# Designing a minibinder against FlgN

The target was the flagella synthesis protein FlgN from Desulfuromonadia.

Target sequence: MDILLEKSLDQYRQIIEHAGQLEQLLSNGDPEQLRQYTMRLNQLQEEAGLHDQQLLAEIARDSARWQAHPLFQQRMQLLEQIMEMNNLLLPRIHGMMAVTGAELAQLKEGRTALSGYHPNAGRPKKSIRGVG

Starting binder sequence: SEELPKLIDDLKEDKAKIATKFLKGIAELGLLTVEVAKEVKDGDSEFDEDEAEEKLEDLEKFFKELKKDMKKIKKAKKKVEEEVEKLEEEEQ

Here is the predicted structure of the unmutated complex.
Amino acid sequence: MDILLEKSLDQYRQIIEHAGQLEQLLSNGDPEQLRQYTMRLNQLQEEAGLHDQQLLAEIARDSARWQAHPLFQQRMQLLEQIMEMNNLLLPRIHGMMAVTGAELAQLKEGRTALSGYHPNAGRPKKSIRGVG
Amino acid sequence: SEELPKLIDDLKEDKAKIATKFLKGIAELGLLTVEVAKEVKDGDSEFDEDEAEEKLEDLEKFFKELKKDMKKIKKAKKKVEEEVEKLEEEEQ
Repeated sequence: MDILLEKSLDQYRQIIEHAGQLEQLLSNGDPEQLRQYTMRLNQLQEEAGLHDQQLLAEIARDSARWQAHPLFQQRMQLLEQIMEMNNLLLPRIHGMMAVTGAELAQLKEGRTALSGYHPNAGRPKKSIRGVG
Repeated sequence: SEELPKLIDDLKEDKAKIATKFLKGIAELGLLTVEVAKEVKDGDSEFDEDEAEEKLEDLEKFFKELKKDMKKIKKAKKKVEEEVEKLEEEEQ
């Protein structure tokens, strides 16, 4: 009982710590760091999901006993904390999607306008090639 | 009763799933945002605009579904609170 709850708590604490890094990673805009973050988060999610299945099966056998456990209450507090962190990120998500959508629209317009002519039609300067 | 403990258990499982899905979705959106911004600056001919649009649409659907799941959790929590108040008013 204690071992299963302690492992779940450790997994949720790792998720919370990982979530605390996300804002800085998004601000840095480094794709390698974001890929590594996503890979680590996928690992944490998979491990926690498998453990949660085992934990919930044991809770179903004696729900009243498990709900009275102090570590079970701590687990509930961590889950509420994670949900609150997610709610705080919703405005950021909406902003990022709007900016990305506008940039994609810009790319489509730019490529359509250039497709009928040479991409380099706007390079009139000889300094790059005028040595010849 | 037995319904309340099961409802509480279901609520906890849904929160854990939603929490990690949100973080993953935001990280994937962040990666897409950086890829698109880099293409605007550098103009990589291998960039697939249609694929990027599809990913953005998939992420939009993903976040809409998560928001719907968050509403379900909020309603379930309210139902639990109502059942607890009802039990406190009843004689044992």

All structures and binding effects here are model predictions, and experiments might show something different.

## The surface around target Gln67 and Met76

Trial 1 made the substitutions Asp9Asn/Lys12Glu in the binder's first helix, and predicted affinity rose sharply. Asp9 had only grazed the target, whereas Asn9 hydrogen-bonded to target Ser63 and Gln67. Glu12 kept the lysine's contact with target Met76 but left Phe72, which binder Ile8 now touched. Replacing a positive charge near target Arg75 may also have helped, though the two substitutions were not separated. This became the working design.

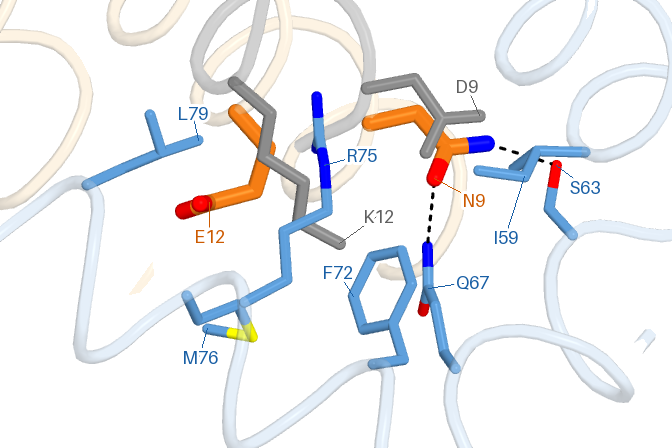
Asp9Asn/Lys12Glu near target Ser63, Gln67, Phe72 and Met76, with old side chains in gray, new ones in orange and target residues in blue. Only one of the repeated predictions is pictured each time, with dashes for its possible hydrogen bonds; some don't hold up in repeat predictions, and the text doesn't count them.

In trial 2, Pro5Val/Met70Lys scored level with the working design. Val5 kept a backbone hydrogen bond to target Gln67 and added packing against Ser63, Ala64 and Gln67. On the second helix, Lys70 traded methionine's packing on target Met83, Asn86, Asn87 and Leu90 for a hydrogen bond to Asn87. Gains and losses may have cancelled, and neither substitution was kept.

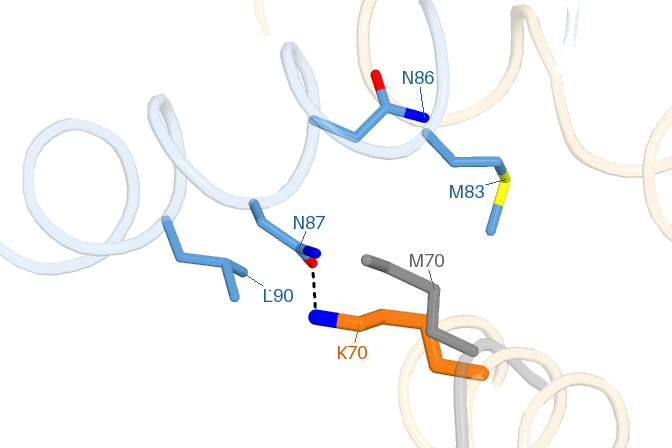
Met70Lys beside target Met83, Asn86, Asn87 and Leu90.

Trial 3, Glu12Phe/Glu49Phe, was disfavored by the calculation. Phe12 reached well beyond target Met76, to Leu56, Ile59, Phe72 and Arg75. Phe49 still touched target Leu107 but could not maintain the salt bridge to Arg111. Losing two negative charges near target arginines plausibly cost more than the added packing returned.

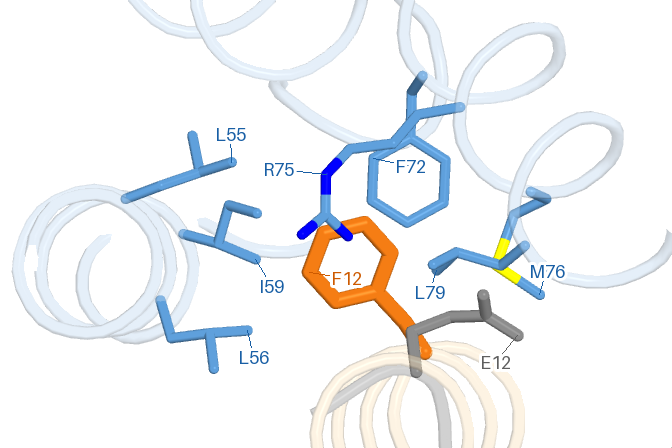
Glu12Phe among target Leu56, Ile59, Phe72, Arg75 and Met76.

With Asn9Asp/Ala37Gln, trial 4 was expected to be a stronger binder, and it became the working design. The restored Asp9 made the same hydrogen bonds to target Ser63 and Gln67 as asparagine had, so these did not require an amide. Gln37, like the alanine before it, only brushed target Glu103. Neither position's contacts explained the gain, although binder Lys24 now hydrogen-bonded to target Asn42.

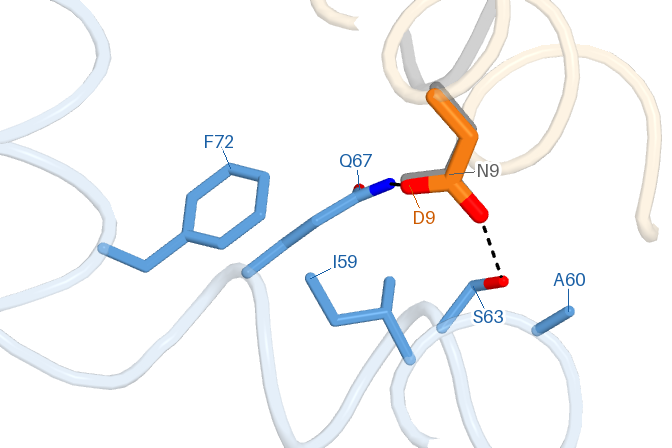
Asn9Asp beside target Ser63 and Gln67.

## The central hydrophobic face

Trial 5 introduced Gly30Tyr/Leu31Val/Glu49Asp and scored above the working design. Glycine, having no side chain, had hardly engaged the target. Tyr30 packed against target Leu22, Glu23, Leu26, Leu34 and Met96 and hydrogen-bonded to Glu23 and Arg92. A ring tipped with a hydroxyl suits such a hydrophobic patch with charged edges, making tyrosine the likeliest contributor, though it was not tested alone. The smaller Val31 lost target Pro31 but retained Leu34 and Arg35, while Asp49 gave up target Leu107 and preserved the Arg111 salt bridge. All three substitutions were carried forward.

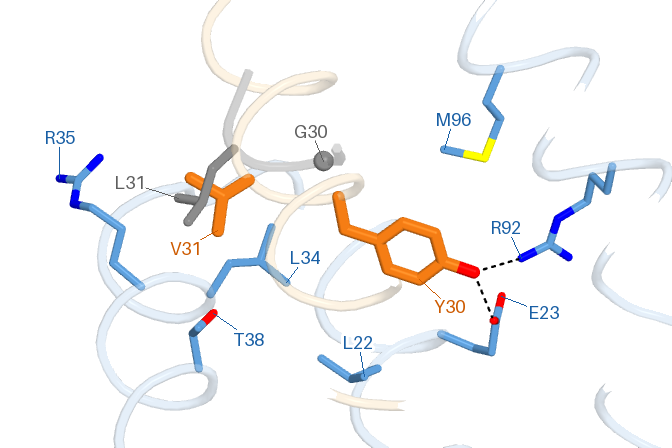
Gly30Tyr/Leu31Val with target Leu22, Glu23, Leu34, Arg35, Arg92 and Met96.

Predicted affinity fell in trial 6, with Leu23Phe/Met70His. Phe23 retained leucine's contacts with target Ile15, Ala19 and Leu41 and reached Ile82 and Met85, but lost its packing and backbone hydrogen bond at Gln45. The adjacent binder Phe22 came away from target Ile15 and Ile82, suggesting that the new ring competed for its space. His70 also lost methionine's contact with target Met83, so either substitution could have been responsible.

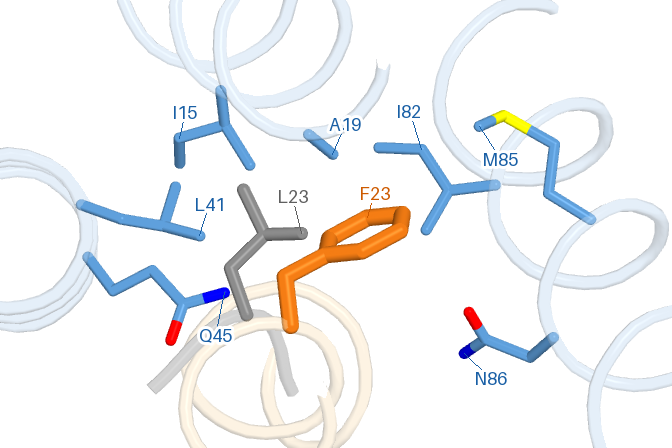
Leu23Phe among target Ile15, Ala19, Leu41, Gln45, Ile82 and Met85.

The calculation disfavored trial 7, Ile18Ala/Lys24Asn/Phe63Trp. Trp63 kept phenylalanine's contacts with target Ile93 and Met97, added Leu90 and His94, and hydrogen-bonded to the Leu90 backbone. Ala18 still met target Met83, but with less hydrophobic surface to offer, and Asn24 lost a backbone hydrogen bond to target Gln45. Binder Phe22 again left target Ile15 and Ile82, so extra contact on the second helix may have come at the expense of the first.

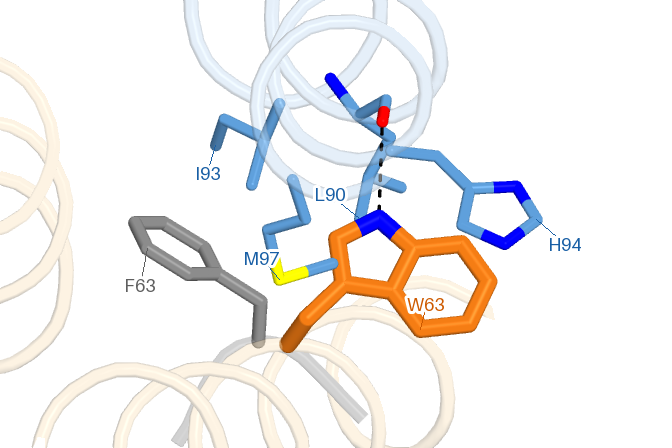
Phe63Trp beside target Leu90, Ile93, His94 and Met97.

Trial 8, Pro5Ala/Ala27Gly/Glu60Gly, left predicted affinity about unchanged and was not adopted. Ala5 preserved the backbone hydrogen bond to target Gln67. Gly27 exchanged packing on target Leu22 and Thr38 for a backbone hydrogen bond to Thr38, and Gly60 largely lost contact with target Met97. These three side chains seemed to contribute little, unless opposing effects cancelled.

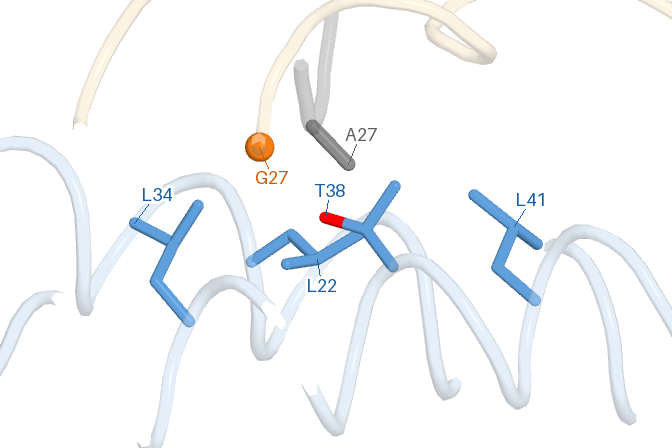
Ala27Gly near target Leu22, Leu34, Thr38 and Leu41.

## The sites around target Ser63 and Asn86

Trial 9, Asp9Trp/Val31Arg, was expected to be a much weaker binder than the working design. Trp9 packed on target Leu56, Ile59 and Phe72 in place of the hydrogen bonds to Ser63 and Gln67. Arg31 lost valine's packing on target Leu34 and Arg35 and only skimmed Thr38. Both the missing hydrogen bonds and a positive charge introduced near target Arg35 were plausible costs.

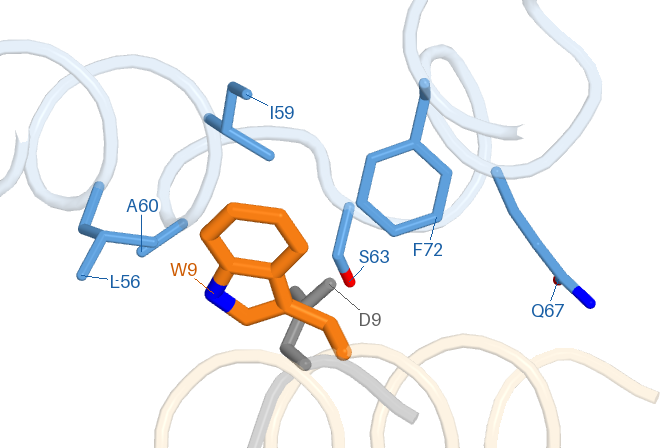
Asp9Trp with target Leu56, Ile59, Ser63, Gln67 and Phe72.

Trial 10 combined Asp9Leu/Phe22Leu/Tyr30Gly and scored below the working design. Leu9 rested on target Ile59 and Ala60, but its side chain could not hydrogen-bond. Leu22 scarcely reached target Asn86, whereas phenylalanine had packed on Ile15, Ile82 and Asn86. Gly30 gave up the tyrosine's packing and both its hydrogen bonds. With three sites altered, the loss could not be assigned to any one.

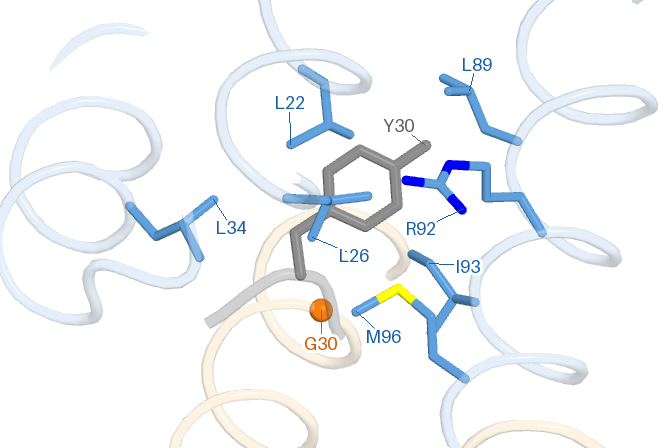
Tyr30Gly near target Leu22, Leu26, Leu34, Arg92, Ile93 and Met96.

Phe22Ile/Met70Phe, in trial 11, lowered predicted affinity. Ile22 stayed on target Asn86 but exchanged Ile15 and Ile82 for Leu89, Leu90 and Ile93. Phe70 kept methionine's contacts with target Met83 and Asn86 and added Leu90. Meanwhile, binder Ala19 and Thr20 lost their packing on target Tyr12 and Ala48, respectively. The first helix may have settled less well, even though both new residues found hydrophobic partners.

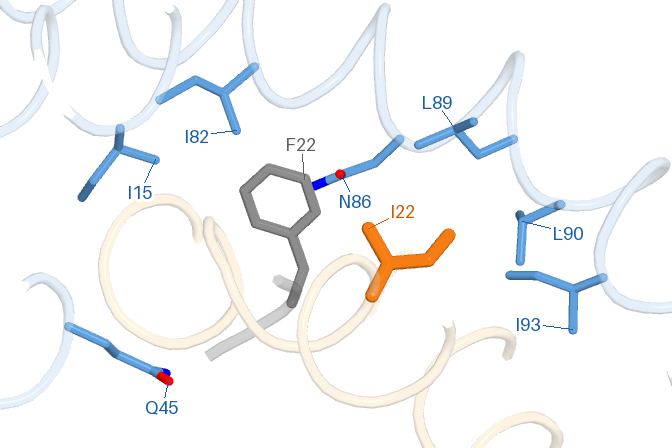
Phe22Ile among target Ile15, Ile82, Asn86, Leu89, Leu90 and Ile93.

Trial 12, Lys21Leu/Met70Leu, was disfavored by the calculation. Binder position 21 made only glancing contact with target Gln45 as either residue, so leucine gained no evident packing. Leu70 held on to target Asn86 but lost Met83, perhaps because it is shorter and less flexible than methionine. Reach alone could not explain every result here, since Phe70 had retained that contact in a design that also scored lower.

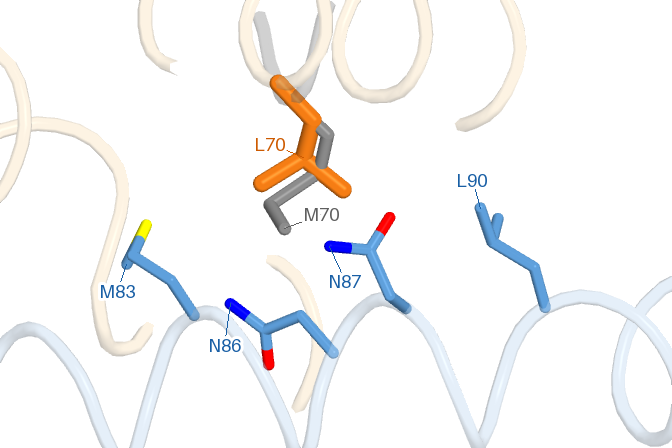
Met70Leu beside target Met83, Asn86, Asn87 and Leu90.

## Charged and polar contacts along the helices

In trial 13, Pro5Arg/Glu12Ala/Lys15Leu scored far below the working design. Arg5 added packing on target Ala64 and Gln67, and Ala12 still touched target Met76, though without glutamate's charge. Leu15 kept lysine's packing on target Leu79 and Met83 but lost the salt bridge to Glu80. Lysine probably suited this spot because its carbon chain could lie on hydrophobic residues while its tip paired with the acid, although the other substitutions may have shared in the loss.

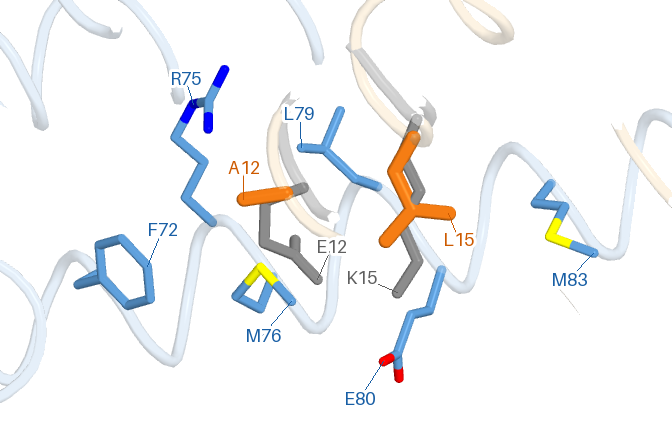
Lys15Leu/Glu12Ala near target Arg75, Met76, Leu79, Glu80 and Met83.

Trial 14, Glu28Leu/Tyr30Glu/Glu60Ala, was expected to be a weaker binder. Leu28 gained packing on target Thr38, while Ala60 mostly withdrew from target Met97. Glu30 formed a salt bridge with target Arg92 and still touched Leu26 and Met96, but lost Leu22, Leu34 and the hydrogen bond to Glu23. Since shortening position 60 had been tolerated in trial 8, the missing tyrosine was the likelier cause, with a charge pair apparently unable to replace its ring and hydroxyl.

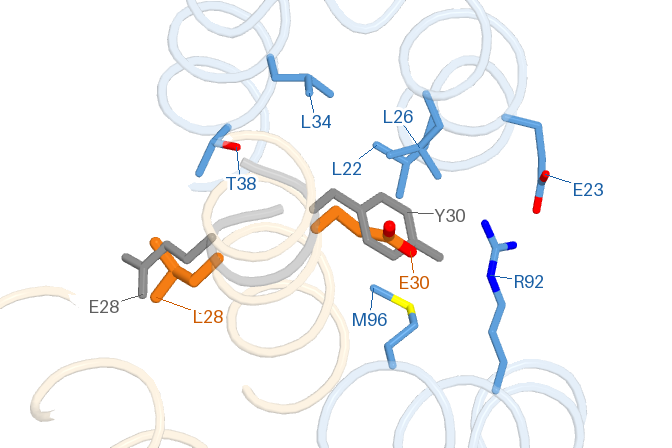
Tyr30Glu/Glu28Leu with target Leu22, Glu23, Leu26, Thr38, Arg92 and Met96.

Predicted affinity fell steeply with Ile8Glu/Asp9Asn/Leu56Lys in trial 15. Glu8 lost isoleucine's packing on target Gln67, and Asn9 hydrogen-bonded only to target Ser63. Lys56 stayed on target Leu104 but exchanged Met97 for Gly101. Asparagine at position 9 had been part of a favored design in trial 1, so putting charges in place of two hydrophobic contacts seemed the more likely problem.

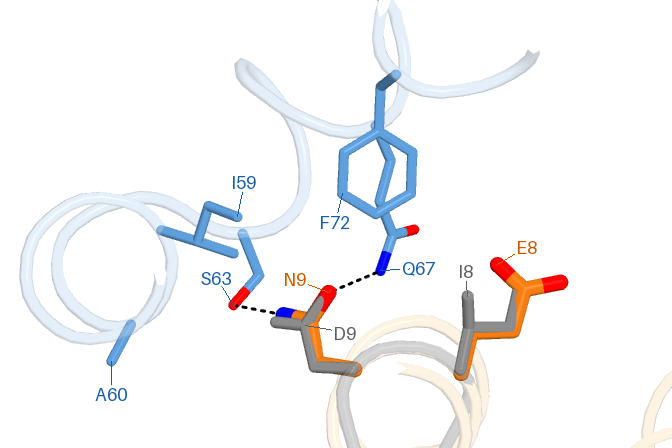
Asp9Asn/Ile8Glu beside target Ser63, Gln67 and Phe72.

The calculation strongly disfavored trial 16, Asp9Ala/Lys15His. Ala9 made no stable contact with the target, forfeiting both hydrogen bonds. His15, shorter than lysine and mostly uncharged, kept target Leu79 but lost Met83 and the Glu80 salt bridge. A new salt bridge between binder Glu12 and target Arg75 evidently did not compensate.

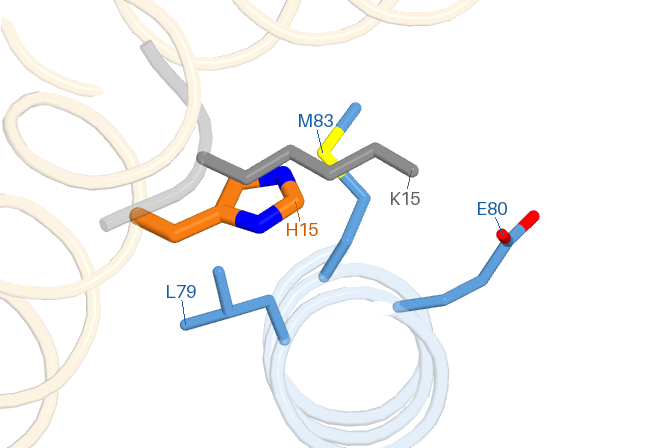
Lys15His beside target Leu79, Glu80 and Met83.

## The interface as a whole

The best design was the one from trial 5, which differed from the start by Lys12Glu/Gly30Tyr/Leu31Val/Ala37Gln/Glu49Asp. It was expected to be a much stronger binder than the starting design, and its interface was predicted with confidence.

Final binder sequence: SEELPKLIDDLEEDKAKIATKFLKGIAELYVLTVEVQKEVKDGDSEFDDDEAEEKLEDLEKFFKELKKDMKKIKKAKKKVEEEVEKLEEEEQ

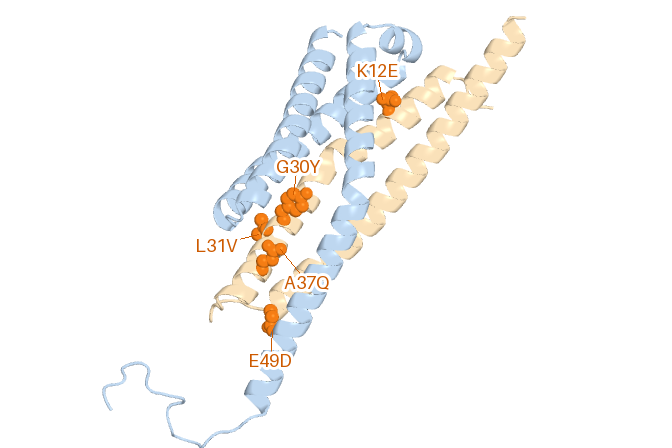
The final complex, with the target in pale blue, the binder in pale orange and side chains that differ from the start as orange spheres.

The predictions favored a hydrophobic center on the binder's first helix, with Phe22 against target Ile15 and Ile82, Leu23 against target Ala19 and Leu41, and Tyr30 covering the patch around target Leu26 while hydrogen-bonding to Glu23 and Arg92. On the second helix, Leu56, Phe63 and Met70 supplied further hydrophobic packing.

Around this center, the favored designs had a small hydrogen-bonding residue at binder position 9 for target Ser63 and Gln67, glutamate at 12 near target Arg75, lysine at 15 for target Glu80, and an acid at 49 for target Arg111. Binder position 5 appeared more tolerant.

Because every trial combined substitutions, these preferences remained inferences. The calculations argued against trading those polar partners for hydrophobic bulk, adding charges at binder positions 8, 31 and 56, or shrinking the rings at 22 and 30. Larger aromatics at 12, 23, 63 and 70 all reached more of the target, yet each belonged to a design that scored lower.